Researcher: The target is a class I SAM-dependent methyltransferase from Negativibacillus massiliensis.

Target sequence: MSDTKEKYWDFIWNQPDLPEKIKFAFSVKKFDKQKILDILKKENKKTICDAGCGFGMYALYFAKYGFRVSGFDVSQQAVTAAQKILQENNFLFDSFVVSSITDVHFEDHRFDAVFSNSVLDHMMLCDAQKGIAELERITKEDGIIYLSFDILDEEDERLPHEILPDGSYQYTKGNRSGMILYPHTEESVREFVKGREILFMDCSKGQIEVIYRNR

Starting minibinder sequence: ISEEDLREFAQDAIDFFKERLDNGTISEESLAYTIFFGLQRHFDIGPRLAHQLVAKVLKIIKEMRG

The two are predicted to dock like this:
């Protein structure tokens, strides 16, 4: 049920002492997204939307490299945290809004690039398809889109879950209770971006990364 | 992600929370979710894999402080 998915994200973003948890998260340093950064610089892209921005770790990363960043998340607490970390670091940002990835509150063709890391794999395929359509809608012609999807492993199979009609797992107990994960493969991701120019694809490191040109 | 990588991360958490760990003012649940957010940024991973690693990091922290 859709309410159960929303309960997971609500639980995560309503944790006690969230500001302290975010402060710790920003105190650690072993994070790099060099491949998309290189492509965006080579293509002279200037604006980027962090789709499903969370507490702003990727938004901050791109801002540090000179991009004008925007973003969205379903959670107001996430949007607030992302704006706060950019403001505290004196970076310009364009707009952060509360939106579902399936109904994004930005206009058509707004961004040079859109970045969505491990967001579309947390929903059923029909919603992921709507999400991709929205990401392409808000991206300029010849713009760049980054997507990533987790590759599930043996532990994901062992943890208590139900199987939804499209084959997605919905977890039923523990700290994942309510989380949805679709078991993507390289083939399923290639189908999502079928007909687009793929600039980079990598399936190592436990995830499927794809960078492609819009339209 | 190697055991050594997780030990480095665990040391960062211990250093950050040293006083609260020493005097017991951080609950195990609060520490677990702090680790959950930290893992995501430190290792560039999402919530799925972060959840898988929290218990392992907590165990390492107990070993390192014992």
């Amino acid at each position: 049920m859709s309410d159960t998915k929303e309960k997971y994200w609500d639980f995560i973003w309503n944790q006690p002492d969230l500001p302290e948890k975010i402060k710790f998260a920003f105190s650690v340093k072993k994070f790099d997204k060099q491949k998309i950064l290189d492509i965006l610089k080579k293509e002279n892209k200037k604006t980027i939307c962090d789709a499903g921005c969370g507490f702003g770790m990727y938004a901050l990363y791109f801002a540090k490299y000179g991009f004008r960043v925007s973003g969205f998340d379903v959670s107001q607490q996430a949007v607030t945290a992302a704006q706060k970390i950019l403001q505290e670091n004196n970076f310009l940002f364009d707009s952060f809004v509360v939106s579902s990835i399936t109904d994004v509150h930005f206009e058509d063709h707004r961004f040079d690039a859109v970045f969505s890391n491990s967001v579309l794999d947390h929903m059923m395929l029909c919603d992921a398809q709507k999400g991709i359509a929205e990401l392409e809608r808000i991206t300029k012609e010849d713009g760049i889109i980054y997507l990533s999807f987790d590759i599930l492993d043996e532990e994901d199979e062992r943890l208590p879950h139900e199987i939804l009609p499209d084959g997605s797992y919905q977890y039923t107990k523990g700290n994942r209770s309510g989380m949805i994960l679709y078991p993507h493969t390289e083939e399923s991701v290639r189908e999502f971006v079928k007909g687009r120019e793929i600039l980079f694809m990598d399936c190592s490191k436990g995830q499927i990364e794809v960078i492609y040109r819009n339209r | 992600i190697s055991e050594e990588d997780l030990r480095e991360f665990a040391q960062d958490a211990i250093d950050f929370f040293k006083e609260r760990l020493d005097n017991g003012t951080i609950s195990e649940e609060s520490l677990a979710y702090t680790i959950f957010f930290g893992l995501q940024r430190h290792f560039d991973i999402g919530p799925r894999l972060a959840h898988q690693l929290v218990a392992k990091v907590l165990k390492i922290i107990k070993e390192m402080r014992g």

Modeller: All structures and effects on binding here are computed, based on how a prediction model judges the interface, rather than measured.

Researcher: The first candidate is D5I, in binder helix 1, where Asp5 makes no lasting contact with the target. True or false: it is predicted to bind less tightly than its parent, the starting design.

Modeller: True, it is predicted to bind less tightly, so the parent stays. Ile5 finds no steady partner either, and binder Pro47 gains contact with target His122. These contacts don't explain the decline.

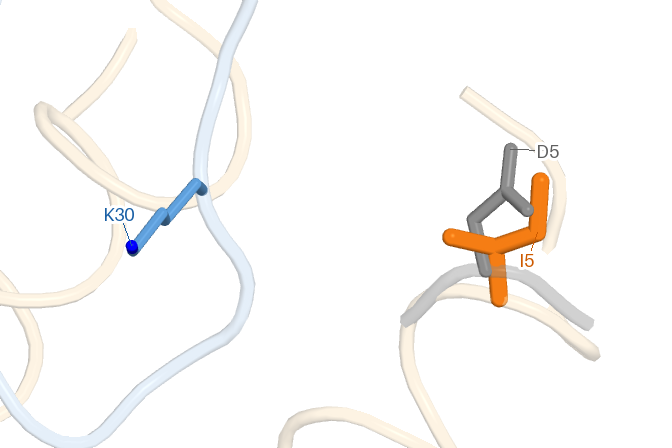
D5I and target Lys30, with the old side chain gray, the new one orange and target residues blue. Each close-up shows one of several predicted models, with close polar atoms joined by dashes; the text goes by what most predictions agree on, which may be fewer bonds.

Researcher: Binder Asp44, in a loop, rests against target Phe31, forms a salt bridge with Lys33 and hydrogen-bonds to Tyr58. What's the binding outcome of D44I?

Modeller: A large predicted reduction, so Asp44 stays. Ile44 touches target Phe31, Asp32, Lys33 and Tyr58, but its side chain can form neither polar bond. Nonpolar contact seems a poor substitute for a carboxylate beside that lysine.

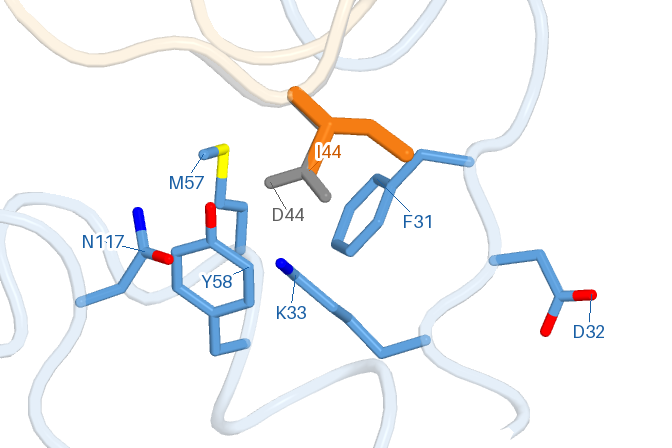
D44I among target Phe31, Asp32, Lys33 and Tyr58.

Researcher: Binder Pro47, in helix 3, lies against target Trp9 and Met179. Comment on whether P47I favours or disfavours binding.

Modeller: It does neither in the prediction, and the parent is unchanged. Ile47 keeps both contacts and adds target Tyr8 and His122, while binder Arg41 loses target Ala25. The site apparently accepts a larger nonpolar residue without rewarding it.

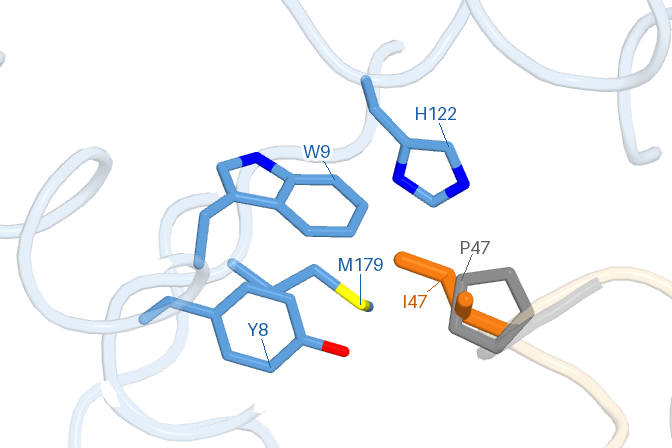
P47I with target Tyr8, Trp9, His122 and Met179.

Researcher: Binder Asp12, in helix 1, only grazes target Phe24 and Val28. Binder Tyr33, in helix 2, sits against target Phe11, Ile12, Gln15 and Lys21. Briefly: D12K/Y33F and binding?

Modeller: The pair improves predicted binding, and this candidate becomes the parent. Lys12 settles against target Val28, while Phe33 keeps the tyrosine's partners and adds target Asn175. Nearby, binder Arg41 trades target Ala25 and Phe26 for a backbone hydrogen bond with Lys30, and binder His42 bonds to the backbone of target Val28. Lysine's longer reach or the less polar ring may help, but neither mutation is tested alone.

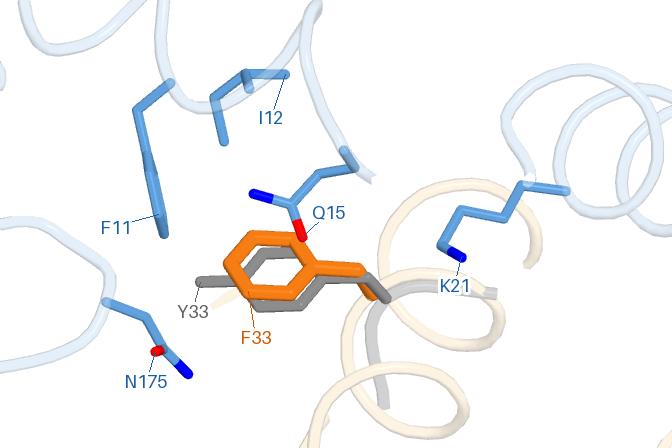
Y33F with target Phe11, Ile12, Gln15, Lys21 and Asn175.

Researcher: Binder Phe16, in helix 1, covers target Lys23, Phe24 and Ser27. True or false: the F16H candidate is expected to bind less tightly than the new parent.

Modeller: True, predicted binding weakens, and the mutation is dropped. His16 reaches only target Phe24. The smaller, more polar ring probably covers this face of the target helix less well.

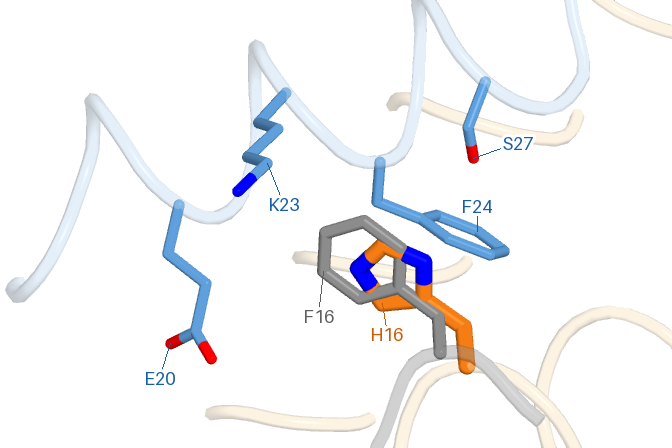
F16H beside target Glu20, Lys23, Phe24 and Ser27.

Researcher: F16H/H42E combines that mutation with one in helix 2, where binder His42 touches target Val28 and Lys30 and bonds to the Val28 backbone. What's the binding outcome?

Modeller: A predicted reduction, so neither is kept. His16 again touches only target Phe24. Glu42 contacts target Val28 and Lys29, bonding to the latter's backbone. Binder Arg41 regains target Ala25 and Phe26, but binder Phe9 and Phe33 lose target Val28 and Ile12, respectively. F16H could account for the decline by itself; H42E evidently doesn't rescue it.

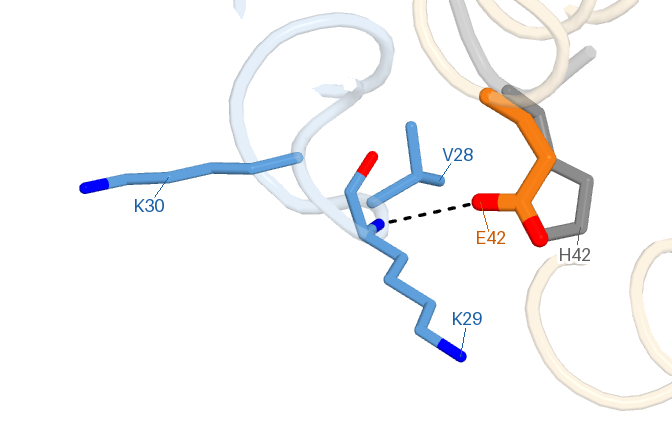
H42E beside target Val28, Lys29 and Lys30.

Researcher: Next is D44P/R48M. Binder Asp44 meets target Phe31, Lys33 and Tyr58. Binder Arg48, in helix 3, forms salt bridges with target Asp150, Asp153 and Asp156, touches Leu181 and bonds through its own backbone to Arg176. Comment on whether the pair favours or disfavours binding.

Modeller: It strongly disfavours predicted binding, and the parent stands. The binder can't be placed reliably, so its new contacts are unknown. Both mutations remove salt bridges, and proline may also distort the loop. D44I suggests that losing Asp44 could be enough, but the two effects aren't separated here.

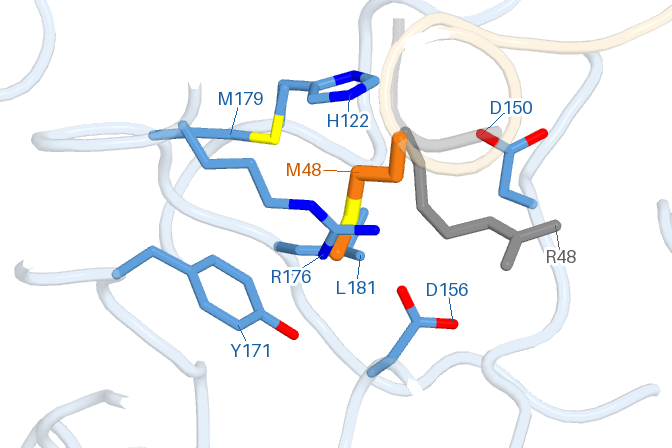
R48M laid onto the parent's pose, near target Asp150, Asp156, Arg176 and Leu181.

Researcher: Binder Gln52, in helix 3, hydrogen-bonds to target Asp153 and Asp156 and leans on Glu155. Briefly: Q52R and binding?

Modeller: Improves it, by prediction, and Arg52 joins the parent. It forms salt bridges with all three acidic residues, while binder Arg48 gains a hydrogen bond to the backbone of target Gly206. A long, positive side chain likely suits this negative patch better than a neutral amide.

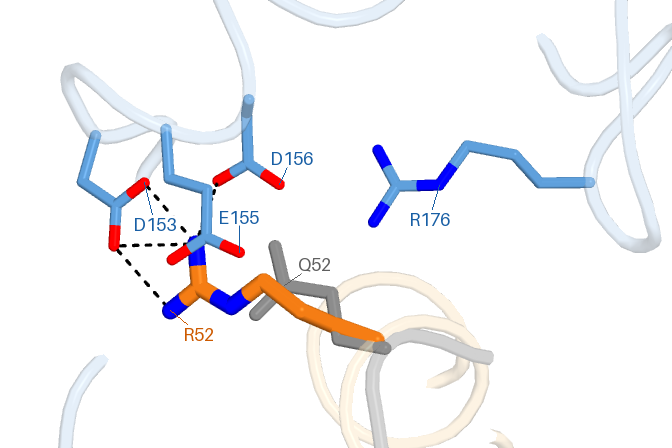
Q52R with target Asp153, Glu155, Asp156 and Arg176.

Researcher: Binder Ile45, in the loop before helix 3, just brushes target Gln207. True or false: the I45V candidate is predicted to bind less tightly than the parent.

Modeller: False; computed binding is roughly equal, and Ile45 stays. Valine brushes the same residue, so the missing carbon probably contributes little to the interface.

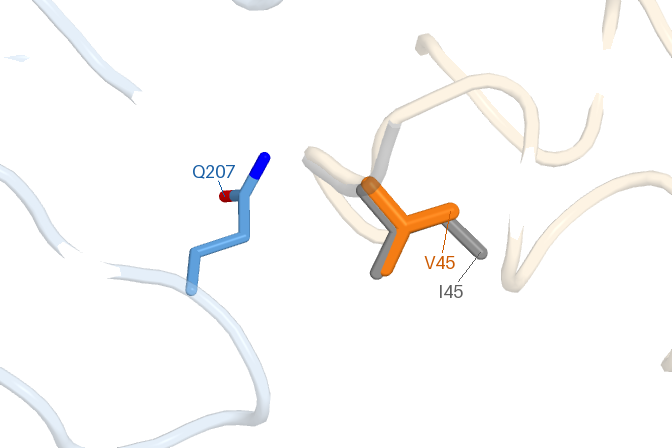
I45V near target Gln207.

Researcher: Binder Phe36, in helix 2, rests on target Ile12. What's the binding outcome of F36Y?

Modeller: No meaningful shift is predicted, so the parent keeps Phe36. Tyr36 only skims target Tyr8 and Ile12. Elsewhere, binder Pro47 picks up target Ser118, and binder His51 hydrogen-bonds to target Asn175. These small changes may offset each other.

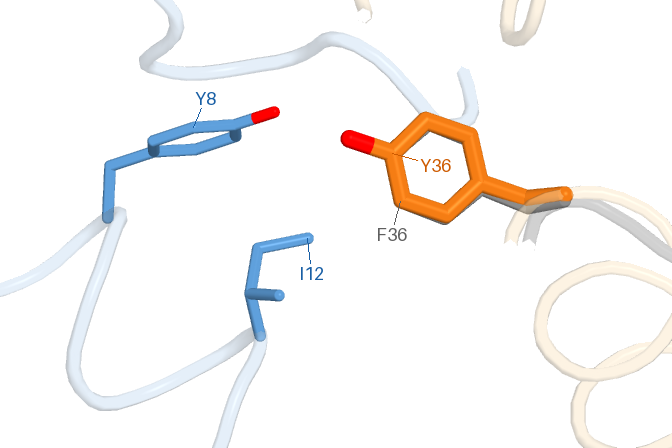
F36Y near target Tyr8 and Ile12.

Researcher: Binder Arg41, in helix 2, now lies against target Lys29, Phe31 and Met57, with backbone-to-backbone hydrogen bonds to Lys30 and Phe31. Comment on whether R41Y favours or disfavours binding.

Modeller: It favours modelled binding and is carried forward. Tyr41 preserves those contacts and adds target Phe55 and Tyr58. An aromatic ring probably fits this largely nonpolar pocket better than a charged group. Binder Asp44 loses its hydrogen bond to target Tyr58, which suggests that bond is dispensable here.

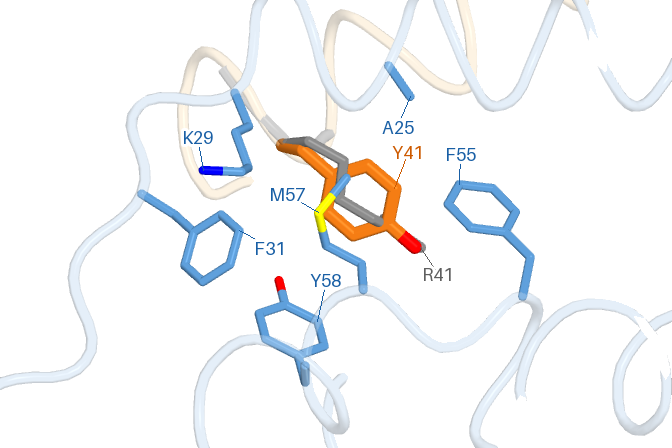
R41Y among target Lys29, Phe31, Phe55, Met57 and Tyr58.

Researcher: In this parent, binder Arg48 forms salt bridges with target Asp153 and Asp156, hydrogen-bonds with Asp150, Ile151, Arg176 and Gly206, and touches Leu181. Briefly: R48E and binding?

Modeller: No clear predicted effect, and Arg48 stays. Glu48 sits near the like charge of target Asp156, but forms a salt bridge with target Arg176 and a hydrogen bond with Tyr171. Binder Arg52 loses its bridges to target Asp153 and Glu155. Because the target offers both charges here, the new partners may compensate for the lost ones.

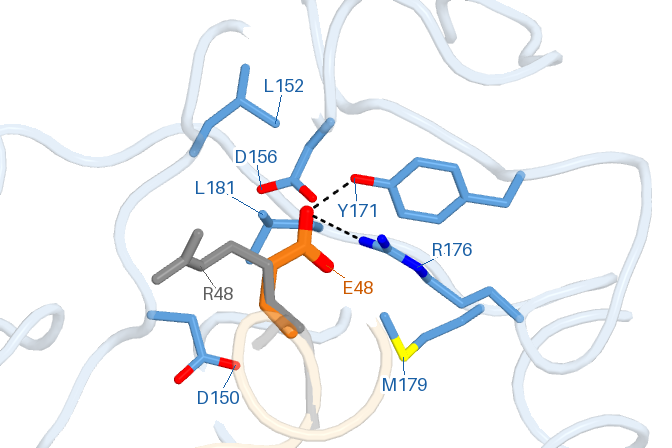
R48E with target Asp150, Asp156, Tyr171, Arg176 and Leu181.

Researcher: Binder Glu29, in helix 2, hardly reaches target Phe11 and Gln15. True or false: the E29D candidate is expected to bind less tightly than the parent.

Modeller: False; predicted binding is about level, and the parent remains. The shorter Asp29 has no persistent target contact, so those glancing touches probably matter little.

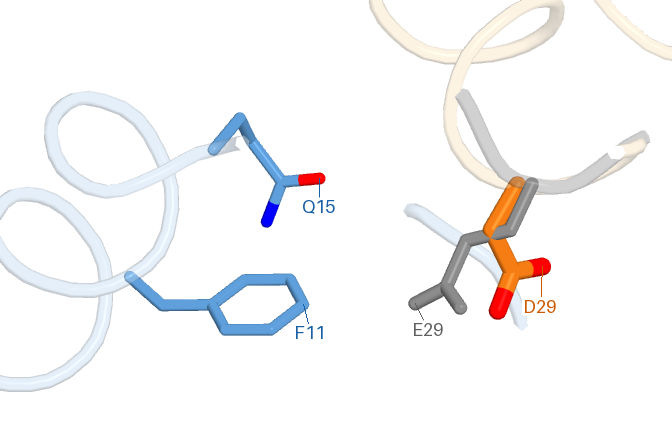
E29D near target Phe11 and Gln15.

Researcher: Binder Phe16 still covers target Lys23, Phe24 and Ser27. What's the binding outcome of F16M?

Modeller: No meaningful predicted shift, so Phe16 is retained. Met16 loses target Ser27 but holds Lys23 and Phe24. Compared with histidine, this suggests that nonpolar reach matters more here than having a ring.

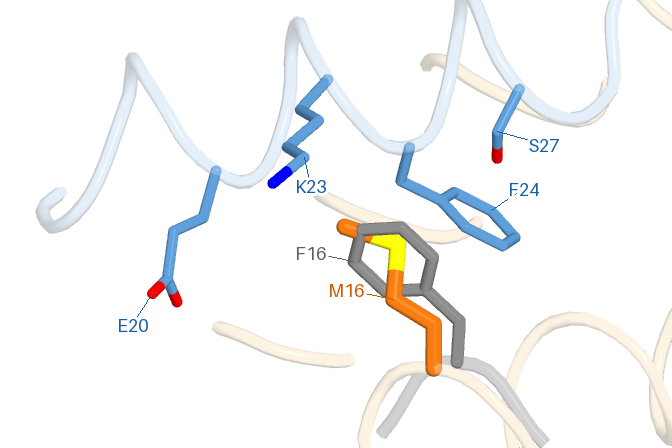
F16M beside target Glu20, Lys23, Phe24 and Ser27.

Researcher: E29N replaces binder Glu29, with its faint contacts to target Phe11 and Gln15. Comment on whether it favours or disfavours binding.

Modeller: It is predicted to do neither and isn't adopted. Asn29 hydrogen-bonds to target Gln15, but at the edge of the interface that may merely replace a bond to water.

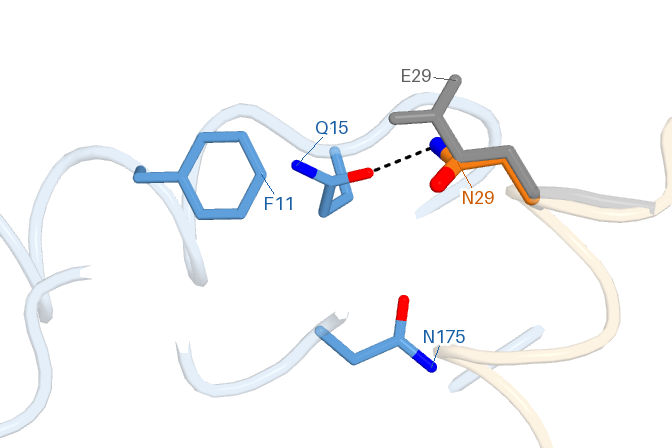
E29N near target Phe11, Gln15 and Asn175.

Researcher: Which design is best overall?

Modeller: The one carrying D12K/Y33F/R41Y/Q52R. Its predicted binding is far better than the starting design's, and its interface is modelled with confidence.

Final sequence: ISEEDLREFAQKAIDFFKERLDNGTISEESLAFTIFFGLQYHFDIGPRLAHRLVAKVLKIIKEMRG

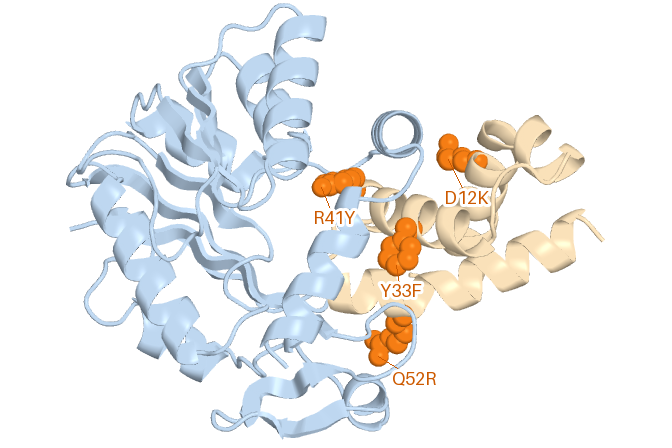
The final complex, with the target pale blue, the binder pale orange and the side chains of D12K/Y33F/R41Y/Q52R as orange spheres.

Researcher: What does this target want from a binder?

Modeller: The predictions favour an aromatic residue at binder position 41, against target Phe31, Phe55, Met57 and Tyr58, and a positive one at binder position 52, facing target Asp153, Glu155 and Asp156. They also favour keeping binder Asp44 beside target Lys33, and a sizeable nonpolar side chain, phenylalanine or methionine, at binder position 16 over target Lys23 and Phe24. Binder Lys12 and Phe33 are supported only as a pair.

Binder Phe9, Phe17, Phe37 and His51 add packing, and Arg20 adds salt bridges, though none is varied. Binder positions 29, 36, 45 and 47 tolerate the mutations tried without benefit, and position 48 accepts either arginine or glutamate.

The predictions argue against histidine at binder position 16, isoleucine at position 5 and, above all, trading Asp44 for a nonpolar residue, even one that touches more of the target.